Substitutions in a minibinder against a Corynebacterium CoA pyrophosphatase

A proline, set between an isoleucine and a leucine in a nonpolar strand, distinguished this site on the CoA pyrophosphatase of an unclassified Corynebacterium. Around it lay helices and loops bearing both charged and hydrophobic side chains. All structures and outcomes described here were computed predictions, and binding was never measured.

Target sequence: MGNIDLGVVEKHFHADRELGAMVQNHAKQAAVLVLLSGEAHARQLPADARVLLTHRSPSLRSHSGQISFPGGRVDSTDLNEVDCALREAWEETGLDRMSVIPLALLPQTYIRATKYPVRPVLGFAAQETAVGVIDYAETDDVFHAKLAHLIDPEQRFRVSYGSWVGDAFFYEGYVIWGFTALVLSALIQHAGWEQPWQRERIYPLAQVLARSKNNESSGY

The starting binder, with 68 residues in three helices: MIELFVDELMKKMGGIFSKKFREAAIRLLNMILNGDDSSDEEREKAIEEFEKAFEENKKKWYEYWKKR

The predicted pose of the binder on its target:
């Protein structure tokens, strides 16, 4: 297997990979769609680039209120992880899979808390299609996040939970953290878009979430 | 390397994408993931070439999903 040079992702990836190798022996798989889009003429990446994100409904018992890429567990109807990512994006946002050009499958990554393996599927949309909330019981917000806002050093910080520390983003009242933030941080860093930001600004996760629009009910 | 991530996609999709598409995807992904110092003009050109290469595969892409 070749290496992606995604420094931050590789660092956390190795720790989670050891745990995932102990767990992943039995046919469990998830996929997420990392969909990049932009305006008609991308004069400067990342200034014109956006990434599709969702806000999980606060009413859910698990992962409630988290910001995530569209995605979910691969099921028996899926042909592969690409199919899964596109199906979940359609179910959650109405995204037409015919508007997506697949670009790559990124390295398998494991959700630290559940040890569930996740395949990030990188896609590109030449023009944005209509997306929105399909089922408010599952997802109550769908948006194309501006990468330029995520790159802004004032929007970046870190959160802590016990001995764990991870990158986080503030975005329009939401806090993006966990797996989603890990992938975004890796993308920004390895694409050469990163601006210096204050990595020593670390806040307790519960405190930050309490002040956010996330409305998360799960313990961390 | 970048080629392996594109090749993993190609493998999962059962060979519906051409060699030209593969090369265009690799070029674009290098600009996205390896911190390429490309100009805005070079990035726009790479995106155009990727979209053009996809157009040549578009029918197979749509037909792939109709089998579901």

Each candidate was made from the best design so far, the incumbent, and compared with it. Substitutions always refer to the binder and were carried forward only when a candidate became the incumbent.

1. D40->P + F50->G changed the third helix, where D40 had rested against target R43 and Q44, and F50 against target I101, L103 and F124. The candidate ranked worse. Neither new residue kept a steady contact. Removing the ring probably left a hydrophobic patch uncovered, and both proline and glycine can disturb a helix.

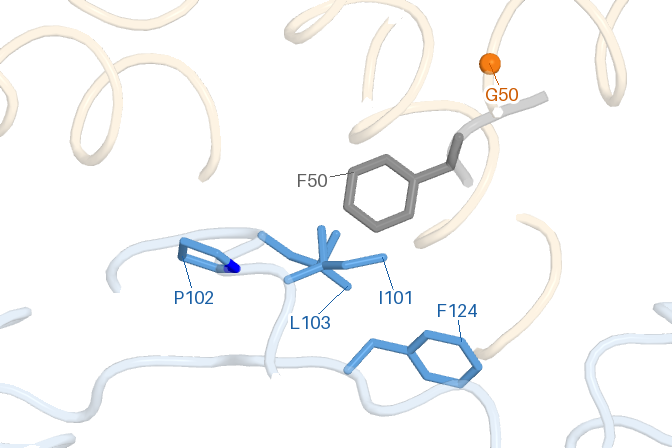
F50->G is shown with the old side chain in gray, the new residue in orange, and target I101, P102, L103 and F124 in blue. Here and below, any dashes link polar atoms that lie close in one sampled model; the text follows the consensus of the predictions, so the two can differ.

2. In K12->R + Y62->H, the first-helix lysine had touched target N80 and L105 and formed a salt bridge with target E81, while the third-helix tyrosine had met target M98. The modelled interface improved, and the candidate became the incumbent. Both replacements kept those contacts, although R12 approached the like charge of target R119. Binder L9 now reached target L105, and binder W61 hydrogen-bonded to the backbone of target V100, suggesting better seating despite some losses elsewhere.

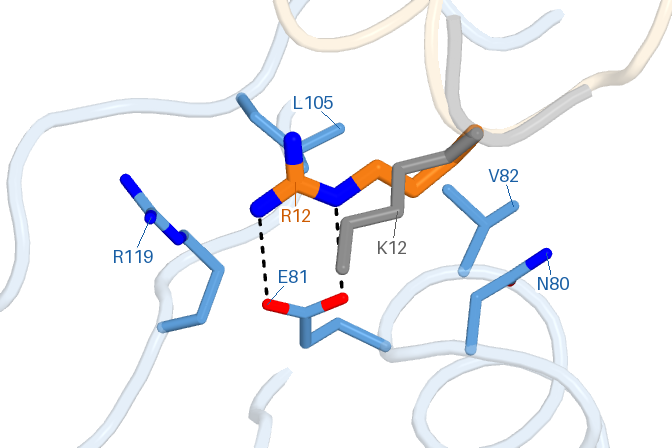
K12->R is shown beside target N80, E81, L105 and R119.

3. F21->K + I47->G replaced a second-helix ring lying on target I101 and a third-helix residue that then lacked a steady contact. The pair was predicted to be strongly deleterious, and the binder could not be placed reliably. A charge beside the nonpolar strand, a helix loosened by glycine, or both may have been responsible.

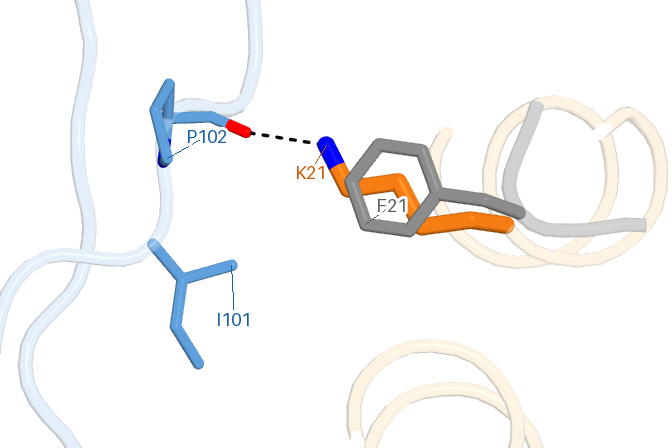
F21->K is shown beside target I101 and P102.

4. F5->Q + K66->R altered both ends of the binder. F5 had leaned on target L106 and P107 and shared a backbone hydrogen bond with target L105; K66 had no lasting partner. The modelled interface deteriorated. Q5 kept the backbone bond, touched target L105 and hydrogen-bonded to target R119. Lost packing on target L106 may have mattered, but an effect of R66 could not be excluded.

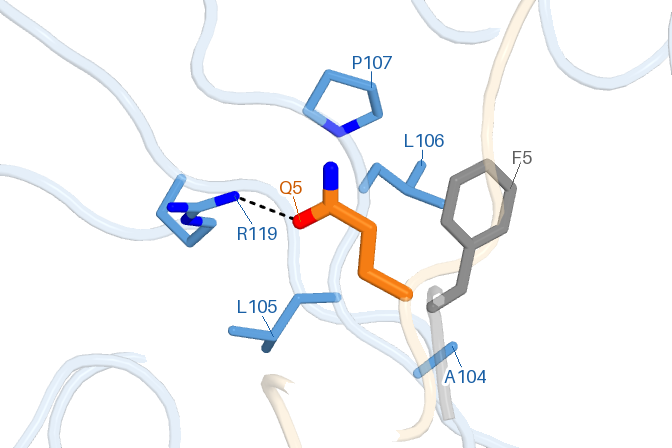
F5->Q is shown with target L105, L106, P107 and R119.

5. F5->L + V6->Y + F21->W replaced the rings on target L106, P107 and I101, along with a first-helix valine that grazed target L103 and A104. This candidate ranked far worse. L5 kept the backbone bond but lay on target L105, Y6 only brushed target L103, and W21 stayed on target I101. The larger rings may have crowded the binder's helices.

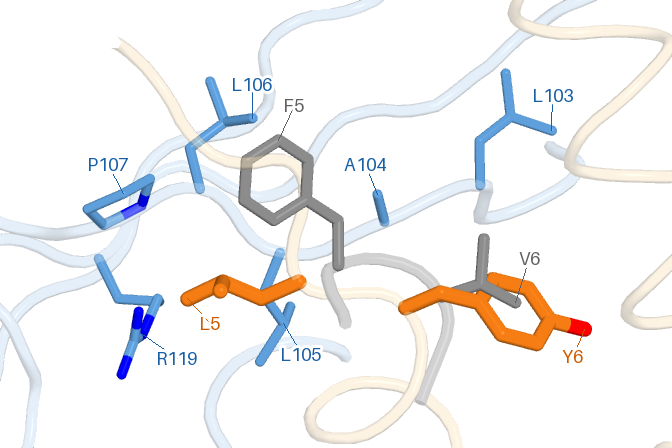
F5->L + V6->Y is shown with target L103 through P107 and R119.

6. L9->F + R12->P + M13->L changed the first helix, where L9 had covered target P102 through L105, R12 had engaged target N80, E81 and L105, and M13 had touched target V82. The set was predicted to be very harmful, and no dependable pose emerged. Proline probably broke the helix while removing the salt bridge, and phenylalanine may have been too bulky.

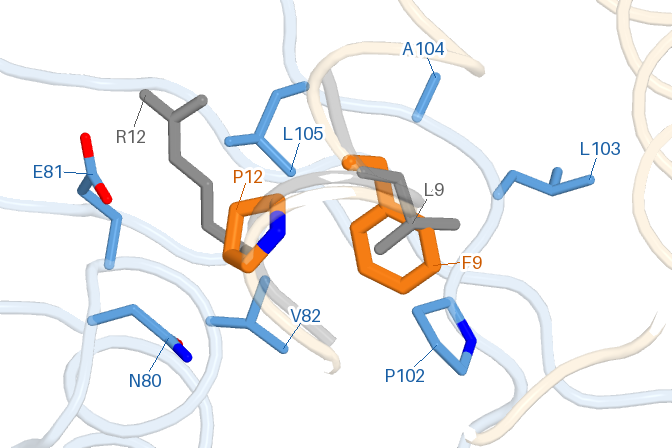
L9->F + R12->P is overlaid on the incumbent's pose, beside target N80 through V82 and P102 through L105.

7. M1->N + L33->K exchanged the free first residue and a second-helix leucine that skimmed target A191. The candidate ranked better and became the incumbent. N1 made no steady contact, and K33 only brushed target H190, A191 and G192, so the contacts did not explain the gain.

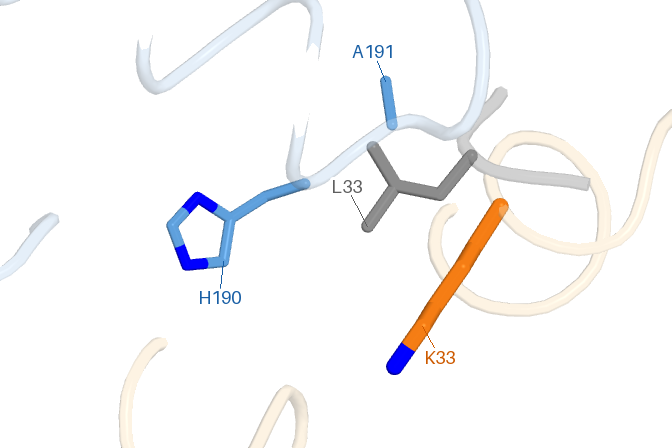
L33->K is shown near target H190 and A191.

8. Before F5->Q + M13->L, the F5 ring lay on target P107, no longer on target L106, and M13 on target V82. The pair was predicted to be neutral, and the incumbent stayed. Q5 kept the backbone bond to target L105 and rested against it, while L13 touched target V82 and P102. The ring appeared dispensable here, unless the leucine compensated for it.

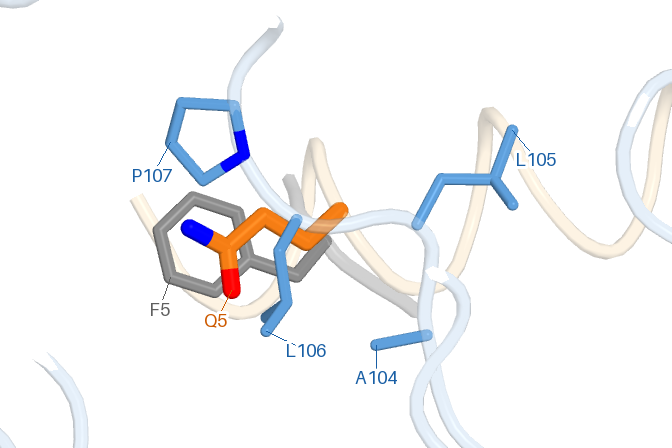
F5->Q is shown with target A104 through P107.

9. F54->E + W65->M removed two third-helix aromatics, the first from target I101 and the second from target D83, L86, R97 and M98. The candidate ranked far worse and had no credible placement. Glutamate probably suited the nonpolar strand poorly, and methionine lacked tryptophan's broad face, but their effects could not be separated.

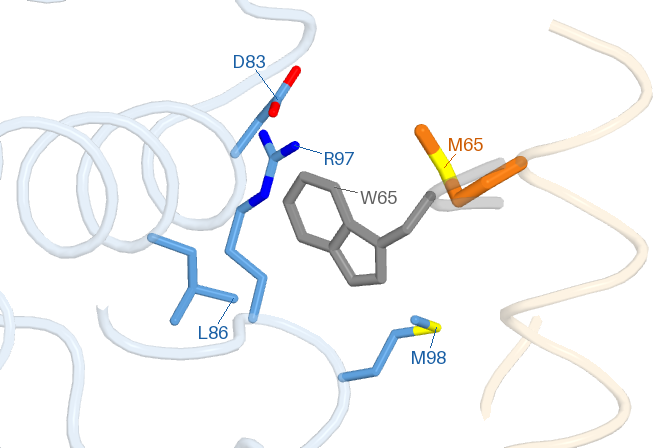
W65->M is overlaid on the incumbent's pose, beside target D83, L86, R97 and M98.

10. In I32->V + K33->F + R43->Y, second-helix I32 had contacted target L45, A191 and W193, K33 had skimmed target H190 through G192, and third-helix R43 had no steady partner. The combination was predicted to be harmful. V32 retained only target L45, F33 settled against target L122, L187, A191 and W193, and Y43 grazed target A42, R43 and L45. The phenylalanine may have gained its place at its neighbor's expense.

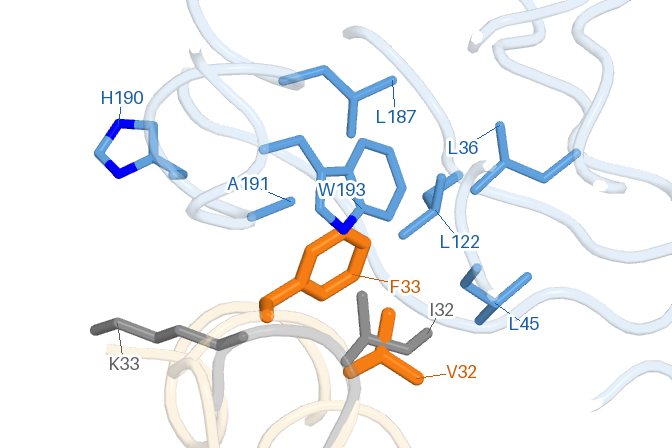
I32->V + K33->F is shown with target L45, L122, L187, A191 and W193.

11. L9->M + W61->D + R68->Q replaced the leucine covering the target strand and two residues near the binder's C terminus. W61 had met target L86, V100 and P102, while R68 had engaged target T77, L79 and D83. The modelled interface deteriorated sharply, leaving the pose uncertain. Trading a large ring for a small acid was a plausible cause, as was losing the salt bridge to target D83.

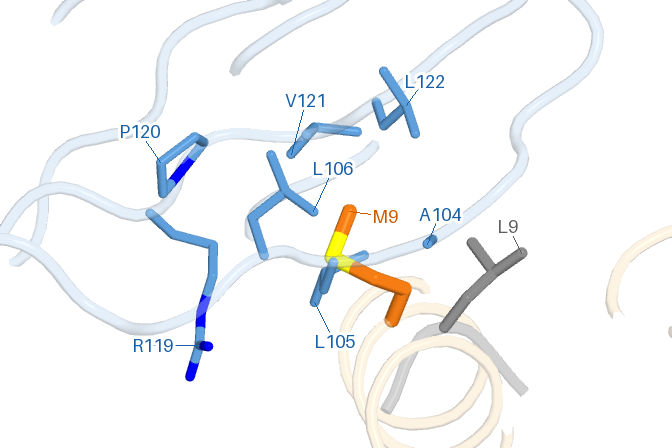
L9->M is overlaid on the incumbent's pose, beside target A104 through L106 and R119 through L122.

12. In A25->V + R43->Y + F54->Y, the second-helix alanine had scarcely reached target L103, the arginine lacked a partner, and the phenylalanine lay on target I101. The set was predicted to be beneficial and gave the new incumbent. V25 pressed against target L103, and Y54 stayed on target I101. Y43 hydrogen-bonded to the backbone of target A40 and lay against target R43, which gained hydrogen bonds to binder G35 and S38. Fuller packing and a better-held target loop probably contributed.

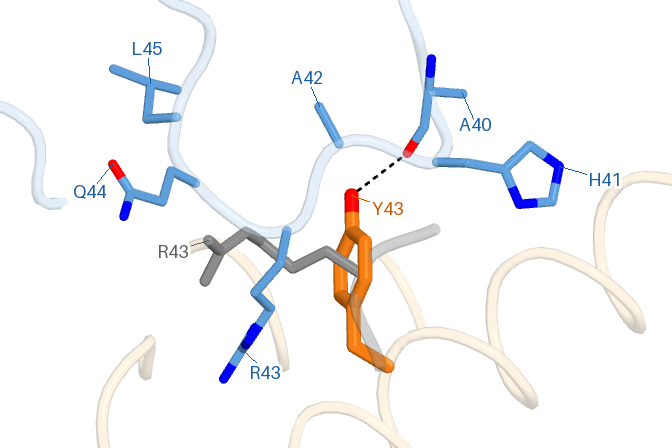
Binder R43->Y is shown with target A40 through L45.

13. I47->L + Y64->H altered third-helix residues that had rested on target A40 and H41 and on target L79, respectively. The candidate ranked far worse. L47 kept the same partners, while H64 exchanged its packing for a hydrogen bond to target D83. Hydrogen bonds from binder G35 and S38 to target R43, and from binder E44 to target H41, were lost, perhaps outweighing gains elsewhere.

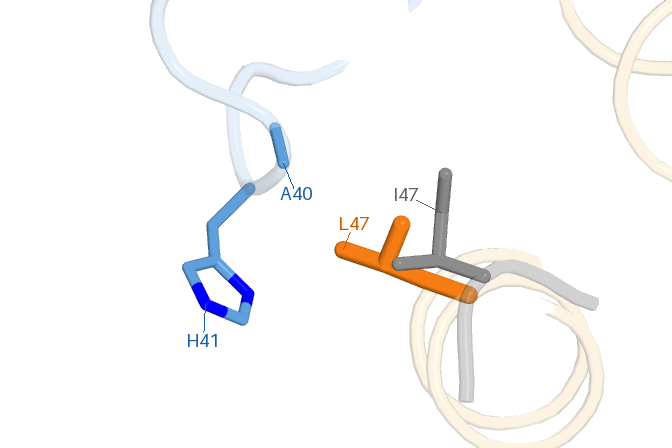
I47->L is shown beside target A40 and H41.

14. L29->A + K33->R changed second-helix residues with only glancing contacts, on target L103 and target H190 through G192, respectively. The pair was predicted to be highly deleterious. A29 lost touch with the target, and R33 behaved much like the lysine. The contacts explained little, although L29 may have supported the binder's own core.

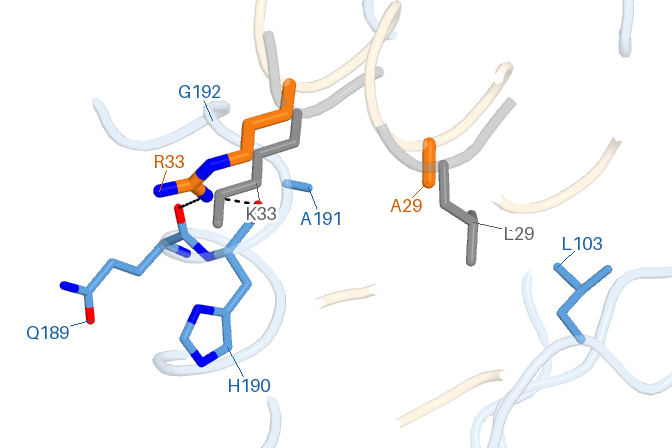
L29->A + K33->R is shown with target L103 and Q189 through G192.

15. F5->Q + I32->V replaced the ring on target P107 and the isoleucine now on target W193. The ranking hardly moved, and the incumbent remained. Q5 again bonded to and lay against target L105, and V32 still reached target W193. Because the bond at position 5 joined two backbones, it presumably depended little on the side chain.

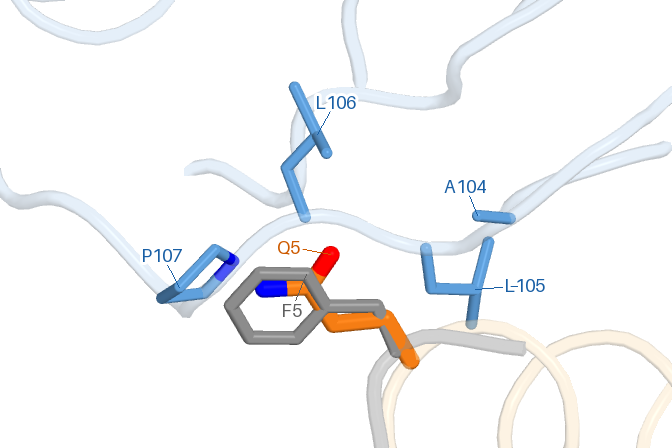
F5->Q is shown beside target A104, L105, L106 and P107.

16. In M13->L + E51->F, the methionine had touched target V82 and the third-helix glutamate had hydrogen-bonded to target H41. The pair was predicted to be harmless but was not kept. L13 added target P102, and F51 spread over target A40, I101, F124 and A126. Lost hydrogen bonds to target H41 and R43 may have offset this packing.

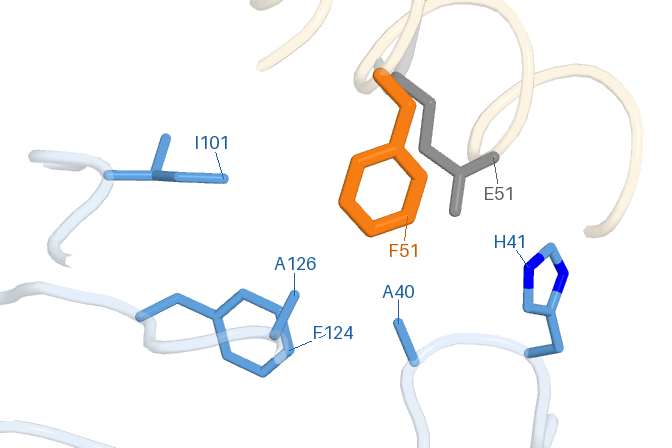
E51->F is shown with target A40, H41, I101, F124 and A126.

The best design was candidate 12, which carried M1->N + K12->R + A25->V + L33->K + R43->Y + F54->Y + Y62->H. It ranked far better than the start, and its interface was predicted with confidence.

Final sequence: NIELFVDELMKRMGGIFSKKFREAVIRLLNMIKNGDDSSDEEYEKAIEEFEKAYEENKKKWHEYWKKR

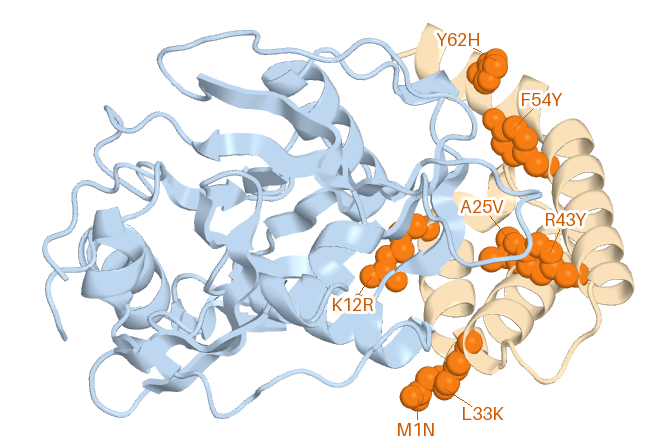
The final complex is shown with the target in pale blue, the binder in pale orange, and side chains differing from the start as orange spheres.

The predictions favored hydrophobic cover for the target strand from I101 to L105, supplied by aliphatic side chains at binder positions 9 and 25 and aromatic rings at 17, 21, 50, 54 and 61. Beside it, binder W65 spread over target L86 and M98, and binder Y64 lay on target L79. Arginines at binder positions 12 and 68 matched the acidic target E81 and D83. The target loop from A40 to R43 was best served by binder Y43 and I47, together with hydrogen bonds from binder G35, S38, E44 and E51. Glutamine at binder position 5, leucine at 13 and valine at 32 were tolerated in some combinations.

Because substitutions always came in groups, each single preference remained an inference. The predictions disfavored candidates that put charges in place of the rings facing the strand, introduced glycine or proline into helices, shrank binder L29 or Y64, or added bulk at binder positions 6, 21 and 33. They favored keeping the nonpolar center covered and the polar bonds around it intact.